# Designing a nanobody against a T9SS type A sorting domain-containing protein

Our target was the T9SS type A sorting domain-containing protein from Ignavibacteria bacterium, and our binder was a nanobody, with each chain numbered sequentially from its first residue.

Target: MSIFPNPAKDLCVIRSTDGTEITSIQVYSSIGTLVLSQTPNGSEAQLDTSTLPAGVYHLSVIGPVIGHTSSRICVTP

Starting nanobody, the first reference: QVQLQESGGGLVQAGGSLRLSCAASGRTSSVYAYGWFRQAPGKEREFVAAVTWRIGLTYYADSVKGRFTISRDNAKNTVFLQMNSLKPEDTAVYYCAGADLNFDYNDEEYYDYWGKGTQVTVSS

The two are predicted to dock like this:
């Protein structure tokens, strides 16, 4: 799984590196609040992060082959 | 407090093109994203396309990818849907929608503002 850019300012791209499907993306604040959610259909998702306050976020990615994967992303002003 | 007005619908033959417009008015500065949904007779309303307002990030339903293009004109508070290579299956009422916060752009429950719709009819 590839997440770029990290840190993100306005845009964050999540891509399955082997081309397998992503079915759910959830982004949580550092205190656990859900702030973005998507149900993409394909191997890539794009998130508009331009309205998110600067900080560290938890990214949860789910797919039928990749299972449940988590990562940390940083959003800059 | 945001009003949306669609225009540009009509009758077109299969293979033709139409361009829909959605004019937004009121307190539009809070709107995160705009989207187009459609409802064919006897079917549930379905997602067509969305665009985020600040950076212009676009999303499309699989059934319209490569044929439809969503765009925006920030200065005019207007969203467009260019529909090319139209098929009879595209016949529906098309609704413009706006969201103050979009957790899931393809789920109508996340959209706060709705237009009255414009009819698009594609004849074979």
């Amino acid at each position: 799984m590839s997440i770029f850019p990290n840190p993100a300012k306005d845009l964050c791209v999540i891509r399955s590196t082997d081309g397998t499907e992503i079915t759910s993306i959830q982004v949580y604040s550092s205190i656990g609040t859900l702030v973005l959610s998507q149900t993409p259909n394909g191997s890539e998702a794009q998130l508009d992060t331009s309205t998110l306050p600067a900080g560290v976020y938890h990214l949860s990615v789910i797919g039928p082959v990749i299972g449940h994967t988590s990562s940390r992303i940083c959003v800059t002003p | 407090q945001v009003q949306l007005q669609e225009s540009g619908g009509g009758l077109v033959q299969a293979g033709g093109s139409l361009r829909l417009s959605c004019a937004a008015s009121g307190r539009t500065s809070s709107v995160y994203a705009y989207g187009w949904f459609r409802q064919a007779p006897g079917k549930e309303r379905e997602f067509v396309a969305a665009v985020t307002w600040r950076i212009g990030l676009t999303y499309y339903a699989d059934s319209v990818k490569g044929r439809f293009t969503i765009s925006r004109d920030n200065a005019k508070n207007t969203v467009f849907l260019q529909m090319n290579s139209l098929k009879p299956e595209d016949t529906a009422v098309y609704y413009c929608a706006g969201a103050d916060l979009n957790f899931d752009y393809n789920d109508e429950e996340y959209y706060d503002y709705w237009g009255k719709g414009t009819q698009v009819t594609v004849s074979s």

Everything that follows, structures and changes in binding alike, was computed by a model that scores predicted interfaces; nothing was measured in a laboratory.

1. The first variant carried one edit, L57A, in the second binding loop, CDR2. In the reference, Leu57 lay against four target residues: Leu11, Gln46, Leu47 and Asp48. The edit brought a large predicted loss of affinity, so the reference stayed as it was. The model no longer found a placement it trusted, which leaves no new contacts to describe. Alanine is much smaller than leucine, and the likely reason is that too little nonpolar surface remained to cover this patch.

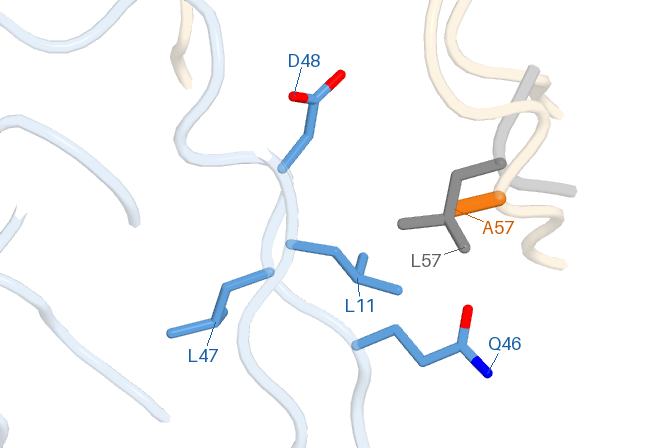
Close-up of L57A, with the old side chain in gray, the new one in orange and target residues Leu11, Gln46, Leu47 and Asp48 in blue. These views use one predicted model apiece and draw its polar contacts as dashes; the description keeps to bonds found in a majority of the models.

2. Next came T52N + F103Y + D104G + Y105E, one edit in CDR2 and three in CDR3. Thr52 hydrogen-bonded to target Asp48. Phe103 touched target Val35 and paired backbone to backbone with Ser37. Asp104 also paired with Ser37, and it met Gln38 and hydrogen-bonded to Thr39, while Tyr105 rested on Gln38. Predicted affinity decreased greatly, and the reference was kept. The binding position became uncertain, so the contacts cannot say which edit did the harm. One plausible contribution is D104G, since glycine has no side chain to replace the acid's contacts.

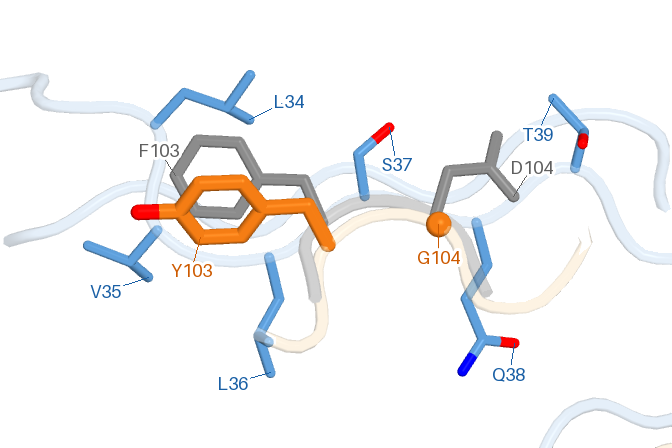
Close-up of F103Y and D104G laid onto the earlier design's pose, with target residues Leu34, Val35, Leu36, Ser37, Gln38 and Thr39.

3. The third variant combined Y32F + L101N + N102Q + F103Y. In CDR1, Tyr32 touched target Asp48 and Thr51 and hydrogen-bonded to the backbone of Asp48. In CDR3, Leu101 had no steady contact, Asn102 only grazed Leu36, and Phe103 had the contacts already described. This time there was a predicted gain, and all four edits passed into the reference. Phe32 kept its two neighbors but lost the hydrogen bond; Tyr103 kept the backbone pairing with Ser37 but lost Val35. Gln102 now hydrogen-bonded to the backbone of target Leu34, and the unedited Asp104 touched Ser37. The longer, polar Gln102 may have helped, though the four edits were never separated.

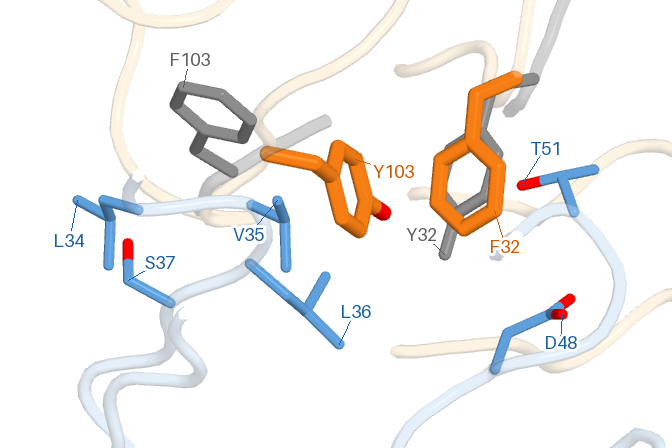
Close-up of F103Y and Y32F, with target residues Leu34, Val35, Leu36, Ser37, Asp48 and Thr51.

4. We then moved to CDR1 with S29F. Ser29 had no steady contact with the target. Predicted affinity decreased, by a plain rather than a large margin, and the reference did not change. Phe29 found no steady target contact either, so the interface offers no direct explanation. A large, greasy ring with no partner on the target is perhaps simply a poor exchange for a small polar side chain.

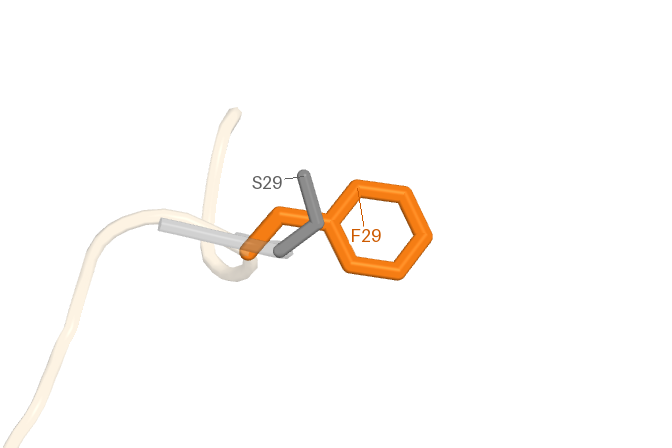
Close-up of S29F, where no target residue is close enough to be drawn.

5. Two CDR3 edits came together in D100T + D107N. Neither aspartate had a steady target contact. The result was a large predicted gain, and both edits joined the reference. Thr100 and Asn107 still touched nothing on the target, but the contacts around them shifted. Gln102 now paired backbone to backbone with target Ser37 and hydrogen-bonded to Thr51, and Tyr59 rested on Gln38. In exchange, Tyr103 lost its pairing with Ser37, Asp104 its bond to Thr39, and Tyr105 its contact with Gln38. Both edits removed a negative charge, which may have let the loop settle differently, but the two effects cannot be told apart.

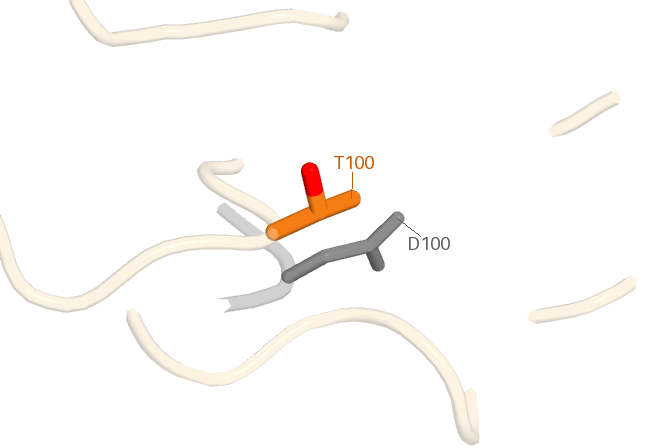
Close-up of D100T, where no target residue is close enough to be drawn.

6. The next variant was R54H + I55K + Y59S + D104N. In CDR2, Arg54 touched target Ser50 and hydrogen-bonded to its backbone, Ile55 lay against Asp10 and Asp48, and Tyr59 contacted Gln38 and hydrogen-bonded to it and to the backbone of Gln46. In CDR3, Asp104 bonded repeatedly to Ser37 and also to the backbone of Gln38. Predicted affinity fell by a large margin, leaving the reference in place. The model lost confidence in where the binder sat. With four contact residues altered at once, no single one can be blamed, though Y59S certainly removed an aromatic ring and its bulk.

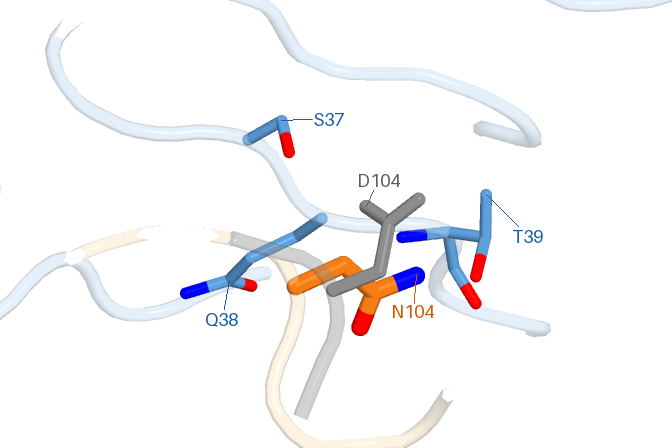
Close-up of D104N laid onto the earlier design's pose, with target residues Ser37, Gln38 and Thr39.

7. A single edit followed, A99K, near the start of CDR3. Ala99 had no steady target contact. Here we saw a predicted gain, and Lys99 was carried forward. The lysine itself reached no target residue. Elsewhere, Asp104 recovered its hydrogen bond to target Thr39 and Tyr105 its contact with Gln38, while Tyr59 stopped resting on Gln38 and Gln102 gave up a bond to the backbone of Asp48. Because the edit stood alone, the gain belongs to it, but the route must be indirect and the contacts do not settle what it was.

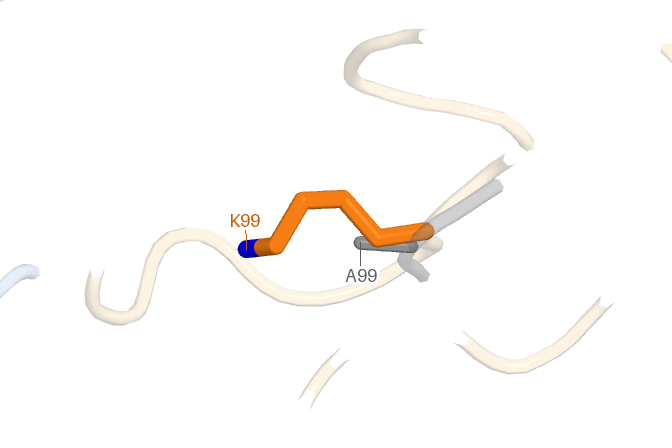
Close-up of A99K, where no target residue is close enough to be drawn.

8. L57Y + Y103D returned to two contact positions. Leu57 still covered target Leu11, Gln46, Leu47 and Asp48, and Tyr103 now touched Leu34 and hydrogen-bonded to its backbone. The variant suffered a large predicted loss, and the reference held. No dependable placement emerged. Y103D swapped an aromatic ring for a small charged group beside a nonpolar leucine, a likely mismatch, but L57Y may have done as much damage.

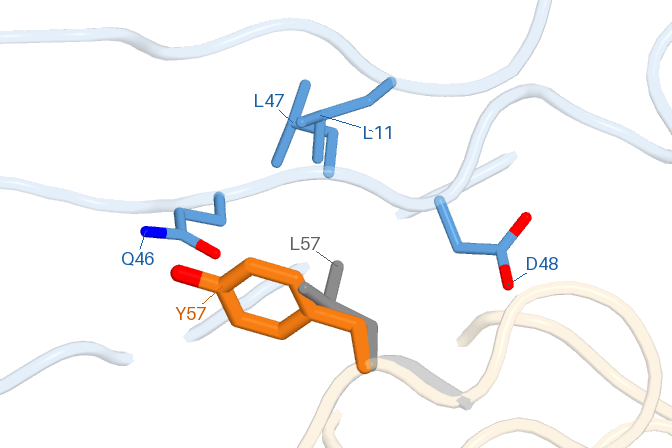
Close-up of L57Y laid onto the earlier design's pose, with target residues Leu11, Gln46, Leu47 and Asp48.

9. V31I was a modest edit in CDR1, at a valine with no steady target contact. Predicted affinity was essentially unchanged, and the reference kept its valine. Ile31 made no steady contact either. That fits the chemistry: the two side chains are both nonpolar and differ little in size.

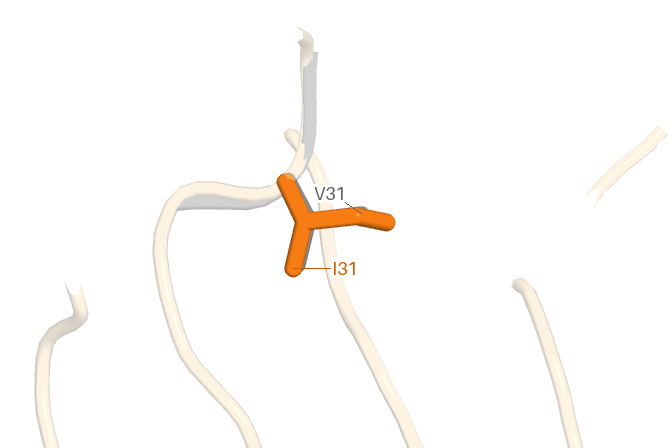
Close-up of V31I, where no target residue is close enough to be drawn.

10. Then came I55V + L57Q, neighbors in CDR2. Ile55 touched target Asp10 and Asp48; Leu57 covered Leu11, Gln46, Leu47 and Asp48. A large predicted loss followed, with no change to the reference. Once more the model could not place the binder with confidence. L57Q put a polar side chain where a nonpolar one had met two leucines, which probably cost something, while the share due to the smaller Val55 remains unknown.

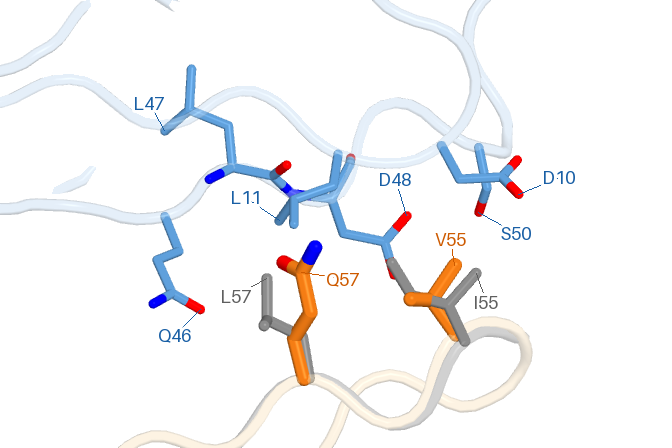
Close-up of L57Q and I55V laid onto the earlier design's pose, with target residues Asp10, Leu11, Gln46, Leu47, Asp48 and Ser50.

11. I55H + D104T paired a CDR2 edit with one in CDR3. Ile55 had its contacts with target Asp10 and Asp48, and Asp104 was bonded to Ser37, Thr39 and the backbone of Gln38. Predicted affinity decreased sharply, so neither edit was kept. The interface could not be resolved with confidence. Threonine lacks aspartate's negative charge, which may have weakened the polar network, but the pair leaves that unproven.

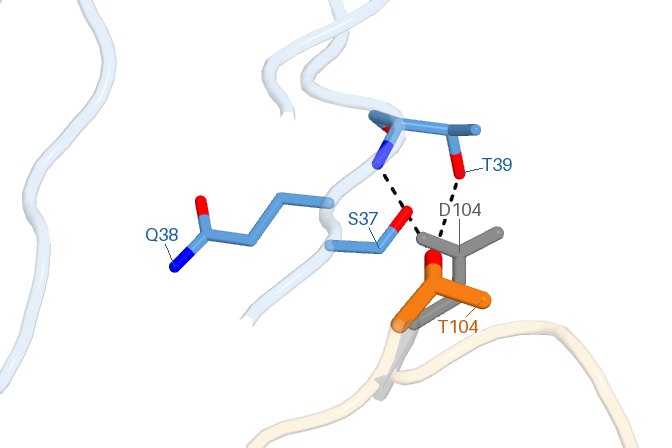
Close-up of D104T, with target residues Ser37, Gln38 and Thr39.

12. Four edits arrived together in T52R + R54Y + L57I + D104N. Thr52 hydrogen-bonded to target Asp48, Arg54 to the backbone of Ser50, and Asp104 to Ser37, Thr39 and the backbone of Gln38; Leu57 covered its usual four residues. The outcome was another large predicted loss, and the reference stood. The predicted placement was again unreliable. Too much changed at once to rank the causes, although D104N did remove a negative charge from the middle of a polar network.

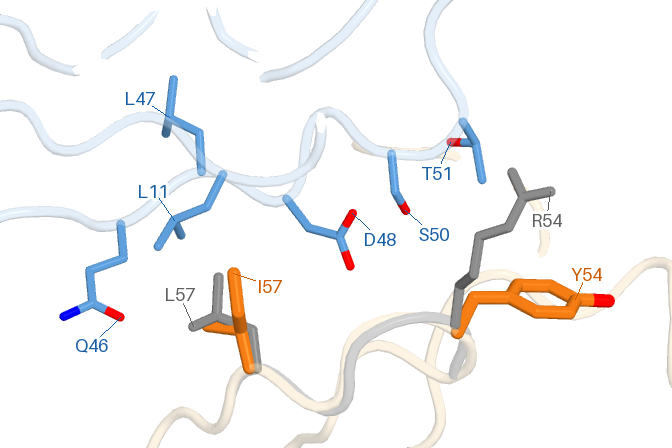
Close-up of R54Y and L57I laid onto the earlier design's pose, with target residues Leu11, Gln46, Leu47, Asp48, Ser50 and Thr51.

13. I55L tested position 55 by itself. Ile55 touched target Asp10 and Asp48. Despite the similarity of the two side chains, there was a large predicted loss, and isoleucine stayed in the reference. Leu55 kept both contacts and even added Leu11, while Asp104, over in CDR3, lost its hydrogen bond to Thr39. Leucine has the same size and polarity as isoleucine but a different shape, so shape may matter here; the contacts alone do not account for so large a drop.

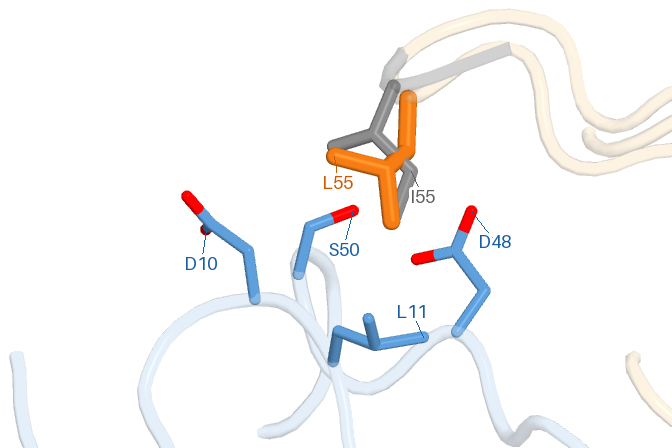
Close-up of I55L, with target residues Asp10, Leu11, Asp48 and Ser50.

14. R54E was also a lone edit. Arg54 touched target Ser50 and hydrogen-bonded to its backbone. Predicted affinity dropped by a large margin, and the arginine was retained. Glu54 made only fleeting contact with Ser50 and Thr51, and Asp104 again lost its bond to Thr39. The edit reversed the charge, and the likely reason for the loss is that glutamate did not replace arginine's hydrogen bond.

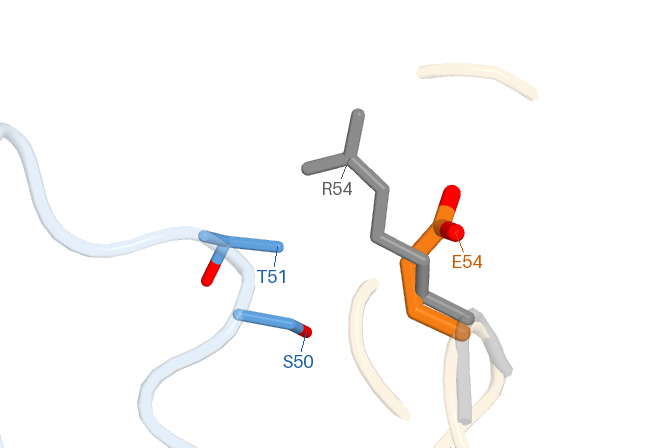
Close-up of R54E, with target residues Ser50 and Thr51.

15. The next variant was I55F + L57F + Q102L + D104Y. Ile55 and Leu57 held their CDR2 contacts. Gln102 touched target Leu36, hydrogen-bonded to Thr51 and paired through its backbone with Ser37, and Asp104 kept its polar network. This gave a large predicted loss, and the reference was unchanged. No trustworthy placement remained. Leucine at 102 and tyrosine at 104 could not reproduce the amide and the acid, a probable part of the problem, alongside two bulky rings in CDR2.

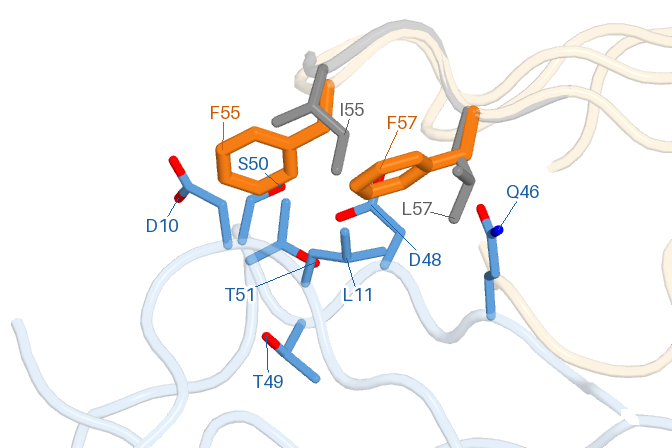
Close-up of L57F and I55F laid onto the earlier design's pose, with target residues Asp10, Leu11, Gln46, Asp48, Thr49, Ser50 and Thr51.

16. R54Y + Y103F + D104Y + Y105W was rich in aromatic residues. Arg54 held the backbone of target Ser50, Tyr103 touched Leu34 and bonded to its backbone, Asp104 served Ser37, Gln38 and Thr39, and Tyr105 rested on Gln38. Predicted affinity collapsed by a large margin, and none of the edits was adopted. The model had no firm view of the binding position. Two charged side chains and a hydroxyl group had gone, which plausibly stripped out polar contacts, though the share of each is unknown.

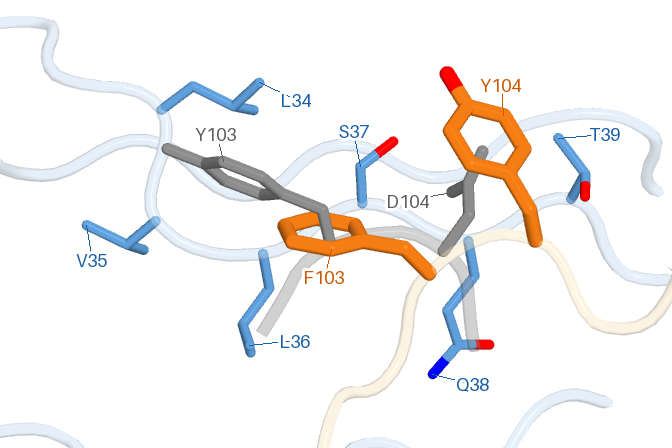
Close-up of D104Y and Y103F, with target residues Leu34, Val35, Leu36, Ser37, Gln38 and Thr39.

17. Q102S + Y103Q changed two adjacent CDR3 residues. Gln102 had its contact with target Leu36, its bond to Thr51 and its backbone pairing with Ser37; Tyr103 touched Leu34 and bonded to its backbone. We saw a large predicted loss, and the reference remained. Ser102 kept the pairing and bonded to the backbone of Val35, but lost Leu36 and Thr51. Gln103 still touched Leu34, without the hydrogen bond. Serine's shorter side chain probably explains part of the lost contact.

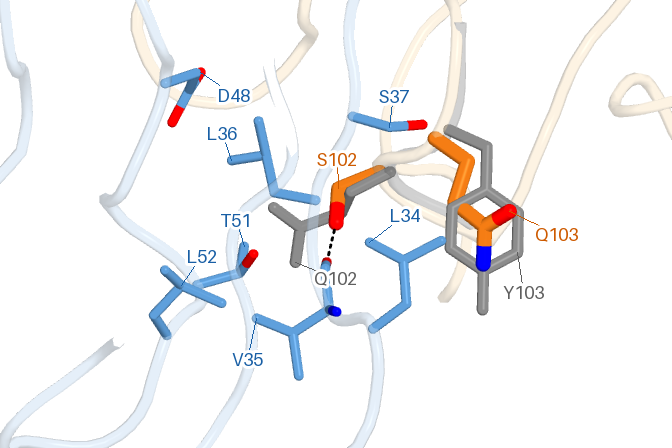
Close-up of Q102S and Y103Q, with target residues Leu34, Val35, Leu36, Ser37, Asp48, Thr51 and Leu52.

18. Finally, I55T + D104E. Ile55 touched target Asp10 and Asp48, and Asp104 bonded to Ser37, Thr39 and the backbone of Gln38. The predicted loss was large, and the reference did not move. The binder's placement was once more uncertain. Glutamate keeps the negative charge but is longer, and threonine is more polar than isoleucine; either change could have hurt, and the pair does not say which.

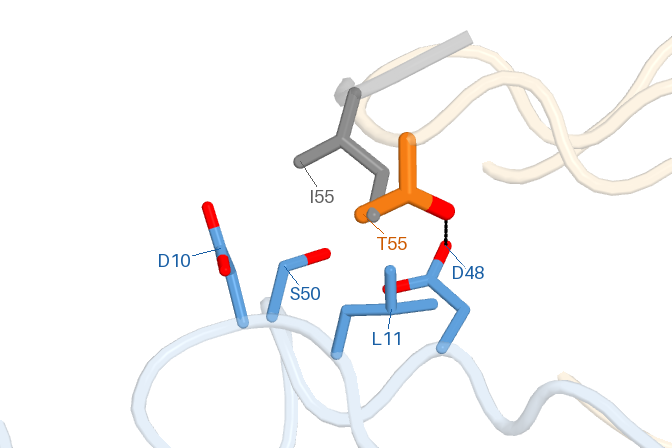
Close-up of I55T, with target residues Asp10, Leu11, Asp48 and Ser50.

The best design overall was therefore the reference set by the seventh variant, carrying Y32F + A99K + D100T + L101N + N102Q + F103Y + D107N, with a large predicted gain over the start.

Final nanobody: QVQLQESGGGLVQAGGSLRLSCAASGRTSSVFAYGWFRQAPGKEREFVAAVTWRIGLTYYADSVKGRFTISRDNAKNTVFLQMNSLKPEDTAVYYCAGKTNQYDYNNEEYYDYWGKGTQVTVSS

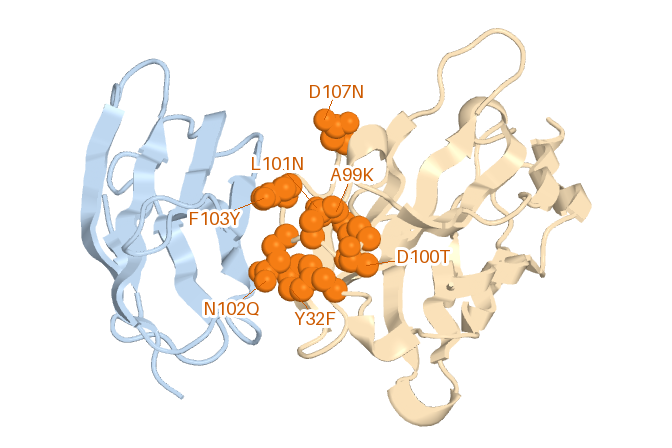
The whole final complex, with the target in pale blue, the binder in pale orange and the side chains that differ from the start as orange spheres.

**What this target wants from a binder**

The predictions favor a nonpolar CDR2 surface with a positive charge beside it. Leu57 should stay leucine: alanine alone was costly, and tyrosine, glutamine, isoleucine and phenylalanine all appeared in losing combinations. Ile55 looks equally particular, since even leucine alone failed. Arg54 is best kept, with glutamate clearly disfavored and histidine and tyrosine doubtful.

In CDR3, the predictions favor a polar residue that can span the target's Ser37 to Thr39 stretch. Asp104 filled that role, and every variant that replaced it lost, though always alongside other edits. Gln102 and Tyr103 arrived in a gain, and later replacements came with losses, so a long amide and an aromatic ring with a hydroxyl look like sound choices, not proven ones. Thr52, Tyr59 and Tyr105 also merit caution, as they changed only in losing groups.

Residues away from the contacts matter too. Lys99 helped by itself, and losing the aspartates at 100 and 107 helped as a pair. Phenylalanine at 29 is best avoided, and isoleucine at 31 offers nothing. Above all, the predictions favor leaving the central contacts intact and seeking gains in the CDR3 residues around them.